The target is a KIB1-4 beta-propeller domain-containing protein from durum wheat, possibly just one domain of it: MLLANVFSGCTYDGDDDRCFLVGLDGHMLLVFRKRTSIFPGVLRFDTVTRQLVPMWSIGRFAIFVGHRRCVAVDADKFPGIEPNCVYFTRHLDRSARIWKYNFNLIQVISEDVDFLEHDDQFVLVADRPFTIIHLLSSYIINMPDSQLPF

The starting design is a 91-residue minibinder: SDDDFIYIQDLDPEQRALFKEMLEALHENAGSDVELDFDELFASEEARFSIYFAYDDDGNEQLVIEYTDDGETYYYLYVNADGSVELDVEN

A model of the two together, with the target as the first chain:
Amino acid sequence: MLLANVFSGCTYDGDDDRCFLVGLDGHMLLVFRKRTSIFPGVLRFDTVTRQLVPMWSIGRFAIFVGHRRCVAVDADKFPGIEPNCVYFTRHLDRSARIWKYNFNLIQVISEDVDFLEHDDQFVLVADRPFTIIHLLSSYIINMPDSQLPF
Amino acid sequence: SDDDFIYIQDLDPEQRALFKEMLEALHENAGSDVELDFDELFASEEARFSIYFAYDDDGNEQLVIEYTDDGETYYYLYVNADGSVELDVEN
Repeated sequence: MLLANVFSGCTYDGDDDRCFLVGLDGHMLLVFRKRTSIFPGVLRFDTVTRQLVPMWSIGRFAIFVGHRRCVAVDADKFPGIEPNCVYFTRHLDRSARIWKYNFNLIQVISEDVDFLEHDDQFVLVADRPFTIIHLLSSYIINMPDSQLPF
Repeated sequence: SDDDFIYIQDLDPEQRALFKEMLEALHENAGSDVELDFDELFASEEARFSIYFAYDDDGNEQLVIEYTDDGETYYYLYVNADGSVELDVEN
């Protein structure tokens, strides 16, 4: 069974409806955010049933998902990262904030990681030294130095 | 024009193998007469895909996997909520 409220709307400007592939623990995951929902979602390809099924837990891992990039990390290796959580962006404007969805609590809260748009980049608003959450959040919210969208 | 496509060669080897397995399975589940050489597809430097959600004619949401290896023939796998899969091919 797919997650409820899997909706249409992948237009060029509908980046929030895009799914990302993530390989995790030998499984193929599809990670997505929806424009009409405050919750991100995860589907897993089940090799036995050969179907996409919703996931209600990602265990010791955390997923960071933005408009252009998605990465999974083993939270046991990074004390600042909370396991079984999805860190994600919502609608990007002149500013952006990182939100965290906790699978255990079924709760979305702010991580107090903020960015301001400057010259087509989102610049982190934080004092040094940067945490791993700052770095991964910067990674998923920005594009590499490149003229091509990717 | 292909701004939302990801090249298969840009996936790391583990991701590529898993995606290949998934794509083969979904293609078989569609039950189509269309034959596709997945070894050739995944060896192509031009092969690319996009994954997104769309609505069918009845307003039901579908997960769509769109892929091509030549930019002329496009394959569309539609995954429905009940797990059924449909394949459409555009030339």

The binder meets the target mainly through its first helix and first strand. The helix lies across target L21, G26, M28, F45 and R50, while the strand runs beside target C19 and reaches C10, D17 and F32. Every structure and effect on binding here comes from a model, and none has been measured. Each mutant is made from, and compared with, the best design so far, called the working design.

The first mutant carries E14W, at a helix glutamate that only grazes target G26. The predicted effect is reduced engagement with the target. The tryptophan rests against target G23, but the binder moves and its L18 leaves target G26. The large ring probably cannot fit here without displacing the helix.

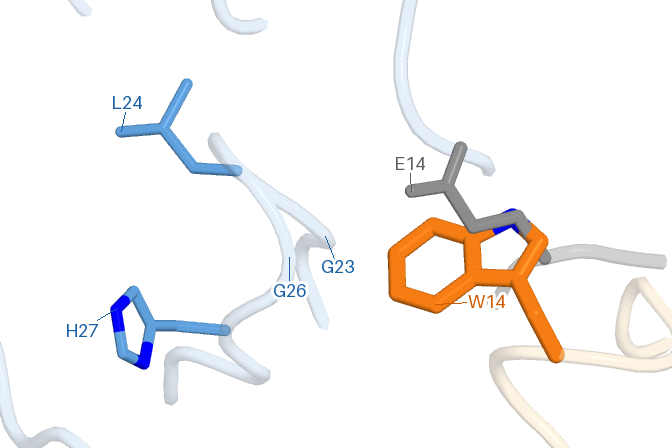
Binder edit E14W near target G23 and G26, with the old side chain gray, the new one orange and target residues blue. Each close-up shows one of several predicted models, with close polar atoms joined by dashes; the text goes by what most predictions agree on, which may be fewer bonds.

A25W edits a helix alanine that sits against target F45 and R50. The model expects binding to fall. The tryptophan keeps both partners, but the binder repositions, losing the contact from L18 to target G26 and the hydrogen bond from N29 to the target R50 backbone. The gap seems better suited to a small residue.

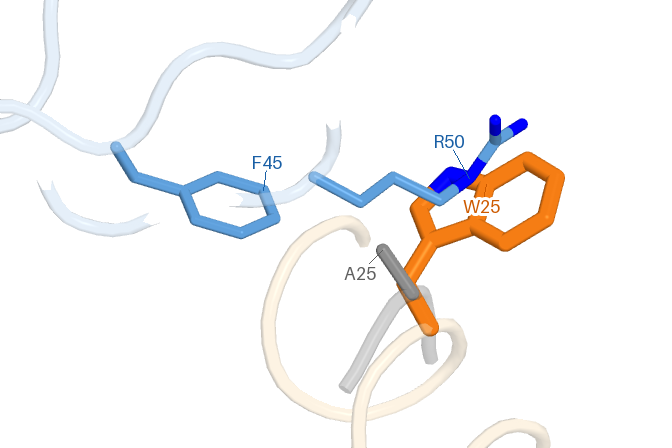
Binder edit A25W with target F45 and R50.

F49M and F53S come together in the first strand, where F49 touches target L21 and F53 touches target D17, C19 and F32. In silico, the pair looks like a downgrade. M49 finds no lasting partner, S53 offers only a backbone hydrogen bond to target D17, and the binder moves. Lost aromatic packing is the likely cost, though we cannot divide it between the edits.

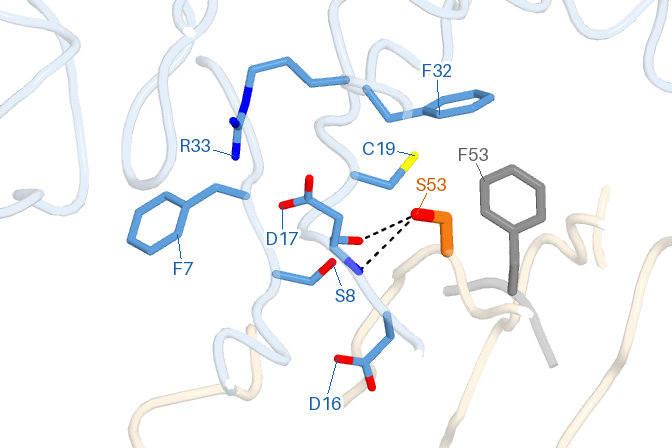
Binder edit F53S among target D17, C19 and F32.

L18Q replaces a helix leucine lying against target G26 and M28. The edit is predicted to favor complex formation. The glutamine hydrogen-bonds to the backbone of both residues and touches target H27, while binder F19 and M22 join in around target M28. An amide can satisfy exposed backbone groups as leucine cannot, which may explain the gain. L18Q enters the working design.

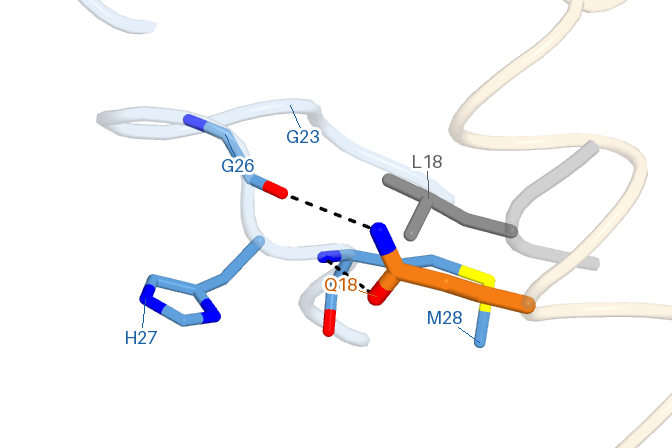
Binder edit L18Q beside target G26, H27 and M28.

D4E lengthens an acidic loop residue that, in this comparison, only brushes target R18. Predicted engagement is comparable to the working design's. The glutamate makes a backbone hydrogen bond with target R18 but approaches the negative charge of target D16, so the effects may cancel. D4 stays.

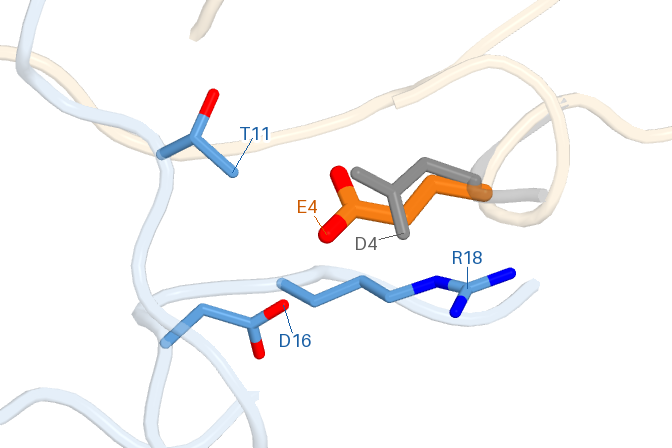
Binder edit D4E near target D16 and R18, with the old binder laid onto the new pose.

I51F edits a strand isoleucine that nestles against target C19, L21 and L30 and pairs backbone to backbone with C19. The model expects binding to fall sharply. The phenylalanine touches the same residues, but the pairing disappears as the binder shifts. So do the hydrogen bonds from binder F53 to target D17 and from binder Q18 to target M28. The ring probably pries the backbones apart, so matching hydrophobicity is not enough.

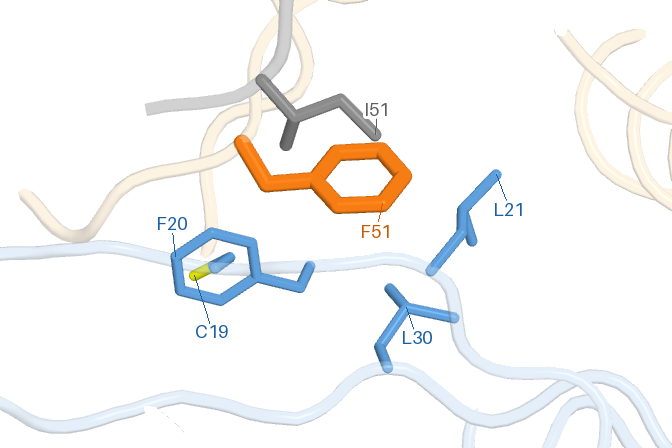
Binder edit I51F against target C19, L21 and L30.

S50A changes the neighboring serine, which has no consistent target partner. In silico, it looks like a wash. The alanine has no partner either, and a new contact between binder A81 and target A4 brings no clear benefit. Successive side chains on a strand point opposite ways, so this one plausibly faces away from the patch that holds I51. S50 stays.

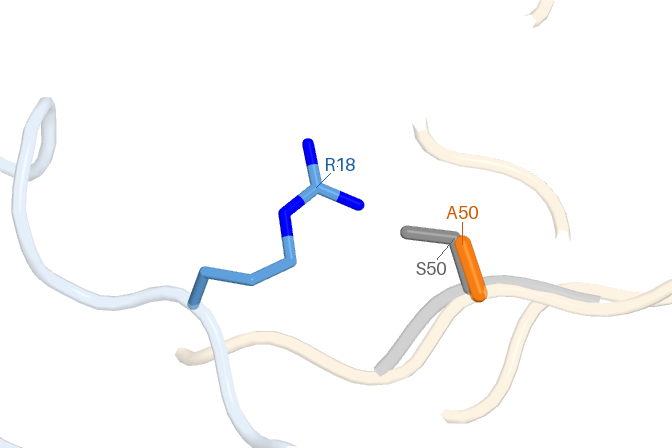
Binder edit S50A with target R18.

E61I removes a second-strand glutamate that forms a salt bridge with target K34 but also sits near the acidic target D17. Complex formation is predicted to be essentially unaffected. The isoleucine settles against target F7 and C10 instead. Nonpolar contact and relief from repulsion may repay the lost salt bridge. The edit is not kept.

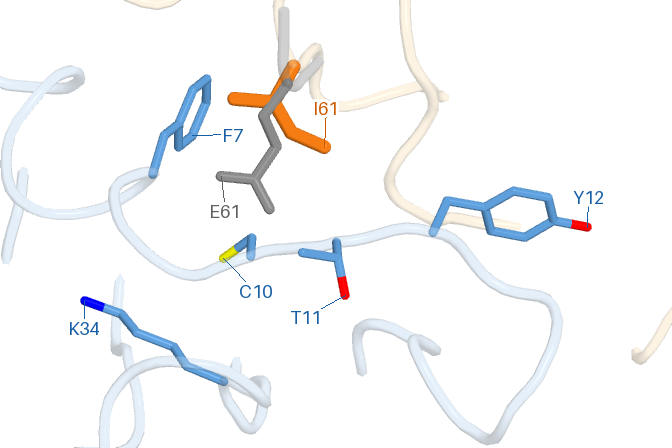
Binder edit E61I among target F7, C10 and K34.

E61Q swaps the same glutamate, the partner of target K34, for its neutral amide. Predicted engagement is reduced. The glutamine touches target F7 and C10 and hydrogen-bonds to their backbone, while binder D4 ends up near the like-charged target D15. Losing the salt bridge cannot be the whole explanation, since isoleucine loses it too. Perhaps a polar group compensates less well on this nonpolar patch.

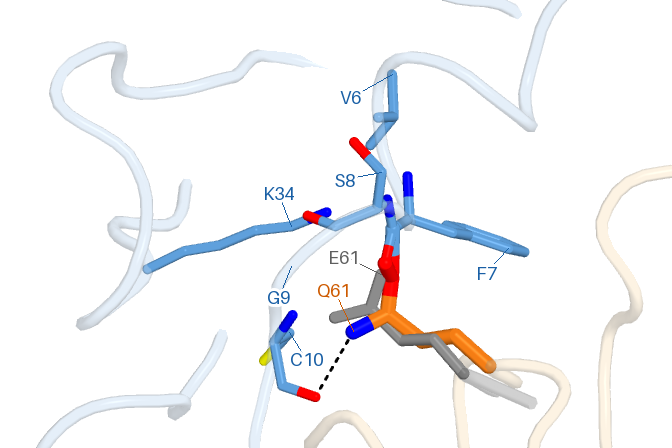
Binder edit E61Q among target F7, C10 and K34.

The next mutant combines E24L, at a helix position that skims target R50, with F49Y, at the ring touching target L21. The model expects binding to rise. L24 still only skims R50, Y49 has no persistent contact in this prediction, and binder N29 loses its hydrogen bond to the target R50 backbone. The contacts do not explain the gain, and neither edit can be credited alone. Both join the working design.

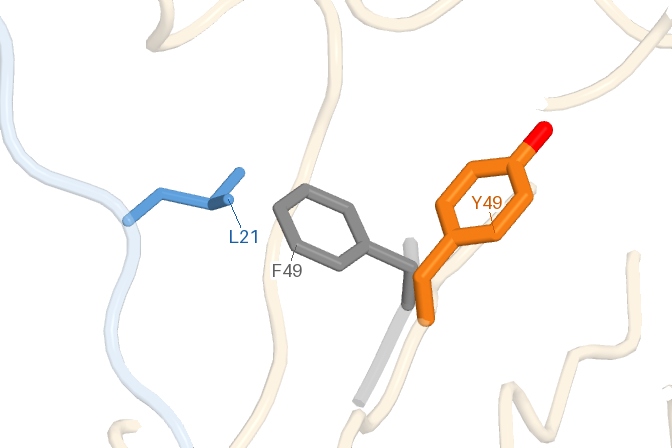
Binder edit F49Y near target L21.

E21L replaces a helix glutamate lying against target F45 and T47. In silico, this looks like a downgrade. The leucine hardly reaches F45 and leaves T47, and binder D4 and E14 lose interactions elsewhere. Glutamate's unbranched stem may suit this spot better, even beside an aromatic ring.

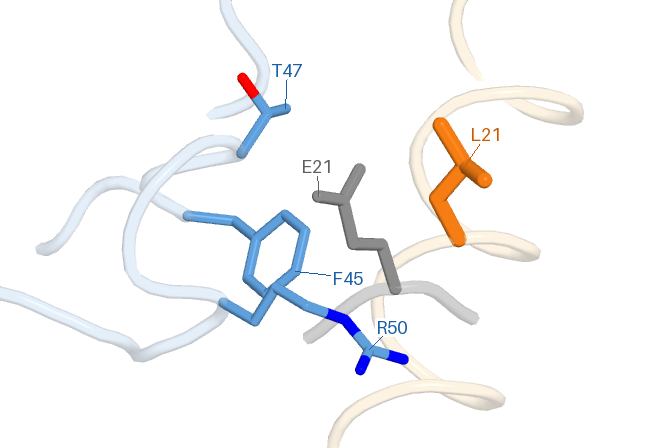
Binder edit E21L near target F45, T47 and R50.

L24R puts a positive charge where leucine has only glancing contact with target R50. The prediction leaves complex formation about unchanged. The arginine stays just as peripheral. Binder N29 regains its hydrogen bond, while binder Q18 loses the one to target M28. Leucine itself does not seem essential here, but it stays in the working design.

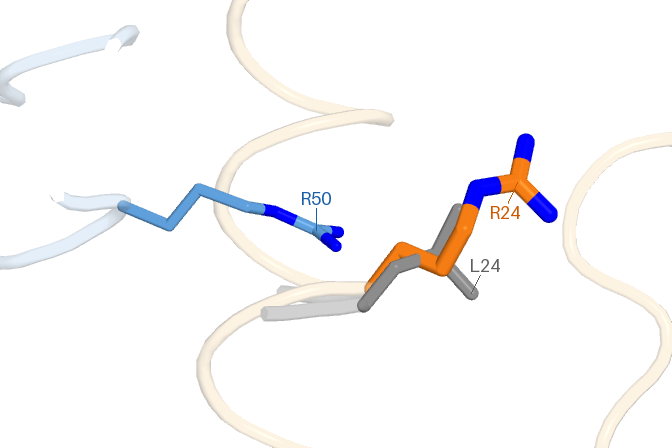
Binder edit L24R near target R50.

D4W and Q18W are made together. Here D4 forms a salt bridge with target R18, and Q18 hydrogen-bonds to the backbone of target G26 and M28. Predicted engagement is greatly reduced. W4 stays against R18 but cannot pair with its charge. W18 keeps the M28 bond, loses the G26 bond and spreads over target L21, L30 and F45. The binder shifts, and its F19 and M22 leave target M28. Crowding and the lost salt bridge could both contribute.

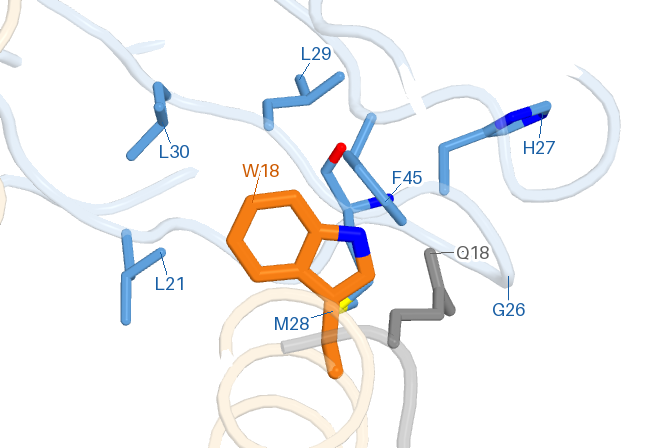
Binder edit Q18W among target L21, G26, M28, L30 and F45.

Q15V shortens a helix residue that touches target G23 and M28. The model expects binding to rise. The valine keeps only M28, and the binder settles into a new position, with Q18 reaching target T47, E21 forming a salt bridge with target R50 and E61 touching target F7. A few other contacts lapse. A compact nonpolar side chain may let the helix seat better. Q15V is carried forward.

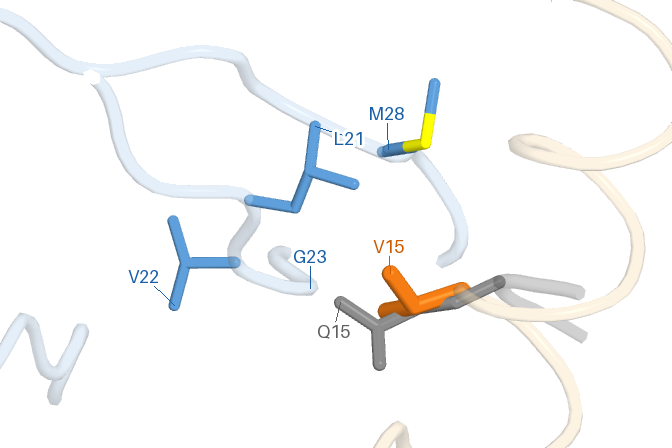
Binder edit Q15V near target G23 and M28.

Q18L and A81E come next. Q18 is bonded to the backbone of target G26 and M28, and the loop residue A81 touches target F7. In silico, the pair looks like a wash. L18 gives up the hydrogen bonds but stays against target G26, H27 and M28, while E81 touches target A4 as well as F7. Glutamine's earlier advantage may depend on its surroundings, or A81E may offset its loss. Neither edit is kept.

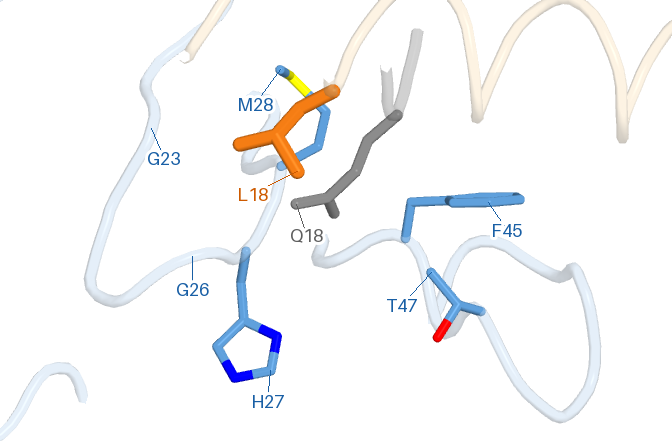
Binder edit Q18L beside target G26, H27 and M28.

D4E and L24R now return as a pair, with D4 forming salt bridges to target R18 and R68 and L24 still skimming target R50. Complex formation is predicted to stay about the same. E4 preserves the salt bridges, and R24 remains marginal. Binder D2 gains a salt bridge to target R18 while binder E21 loses its bridge to target R50, perhaps an even trade. The working design is unchanged.

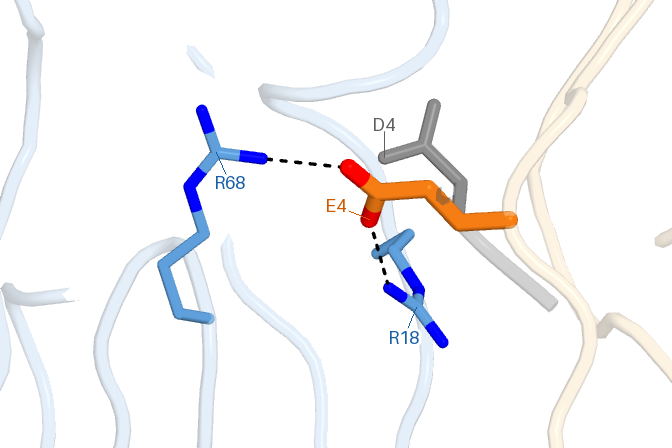
Binder edit D4E with target R18 and R68.

The best design overall carries Q15V, L18Q, E24L and F49Y. It is predicted to bind far better than the start, and the model is confident in its interface: SDDDFIYIQDLDPEVRAQFKEMLLALHENAGSDVELDFDELFASEEARYSIYFAYDDDGNEQLVIEYTDDGETYYYLYVNADGSVELDVEN

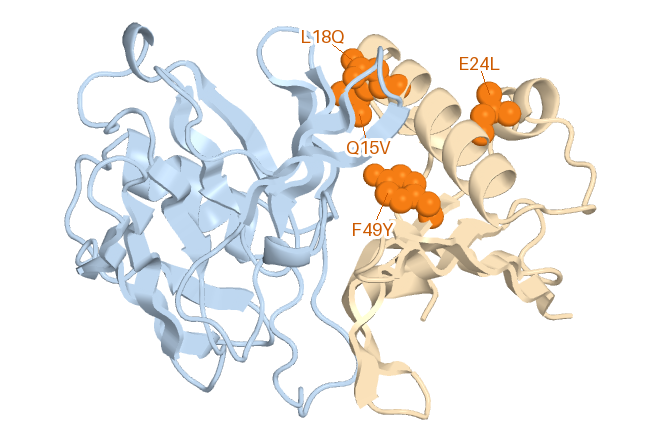
The whole final complex, with the target pale blue, the binder pale orange and side chains that differ from the start as orange spheres.

For this target, the predictions favor a binder strand that pairs with the backbone of target C19 and D17. Binder position 51 suits isoleucine, which fits against target C19, L21 and L30 without breaking that pairing. Aromatic rings at binder 49 and 53 look worth keeping, although they were only removed together. In the final model Y49 does touch target L21, and F53 covers a broad patch including target F7, C19 and F32.

Along the binder helix, the predictions favor a compact valine at 15 against target M28 and a small residue at 25 against target R50. Glutamine at 18 can bond to the backbone of target G26 and M28, though leucine with A81E does about as well in the later design. Glutamate at 21 lies between target F45 and R50. Binder F19 and M22, never edited, supply nonpolar contact with target L21, M28 and F45.

At the edges, either acid at binder 4 can meet target R18 and R68, and binder 61 accepts glutamate for target K34 or isoleucine for target F7, with glutamine faring worse. Binder positions 24 and 50 tolerate the alternatives tried. The main thing to avoid is extra bulk in the interface: every mutant that puts a large ring in place of a smaller side chain moves the binder and is predicted to bind less well.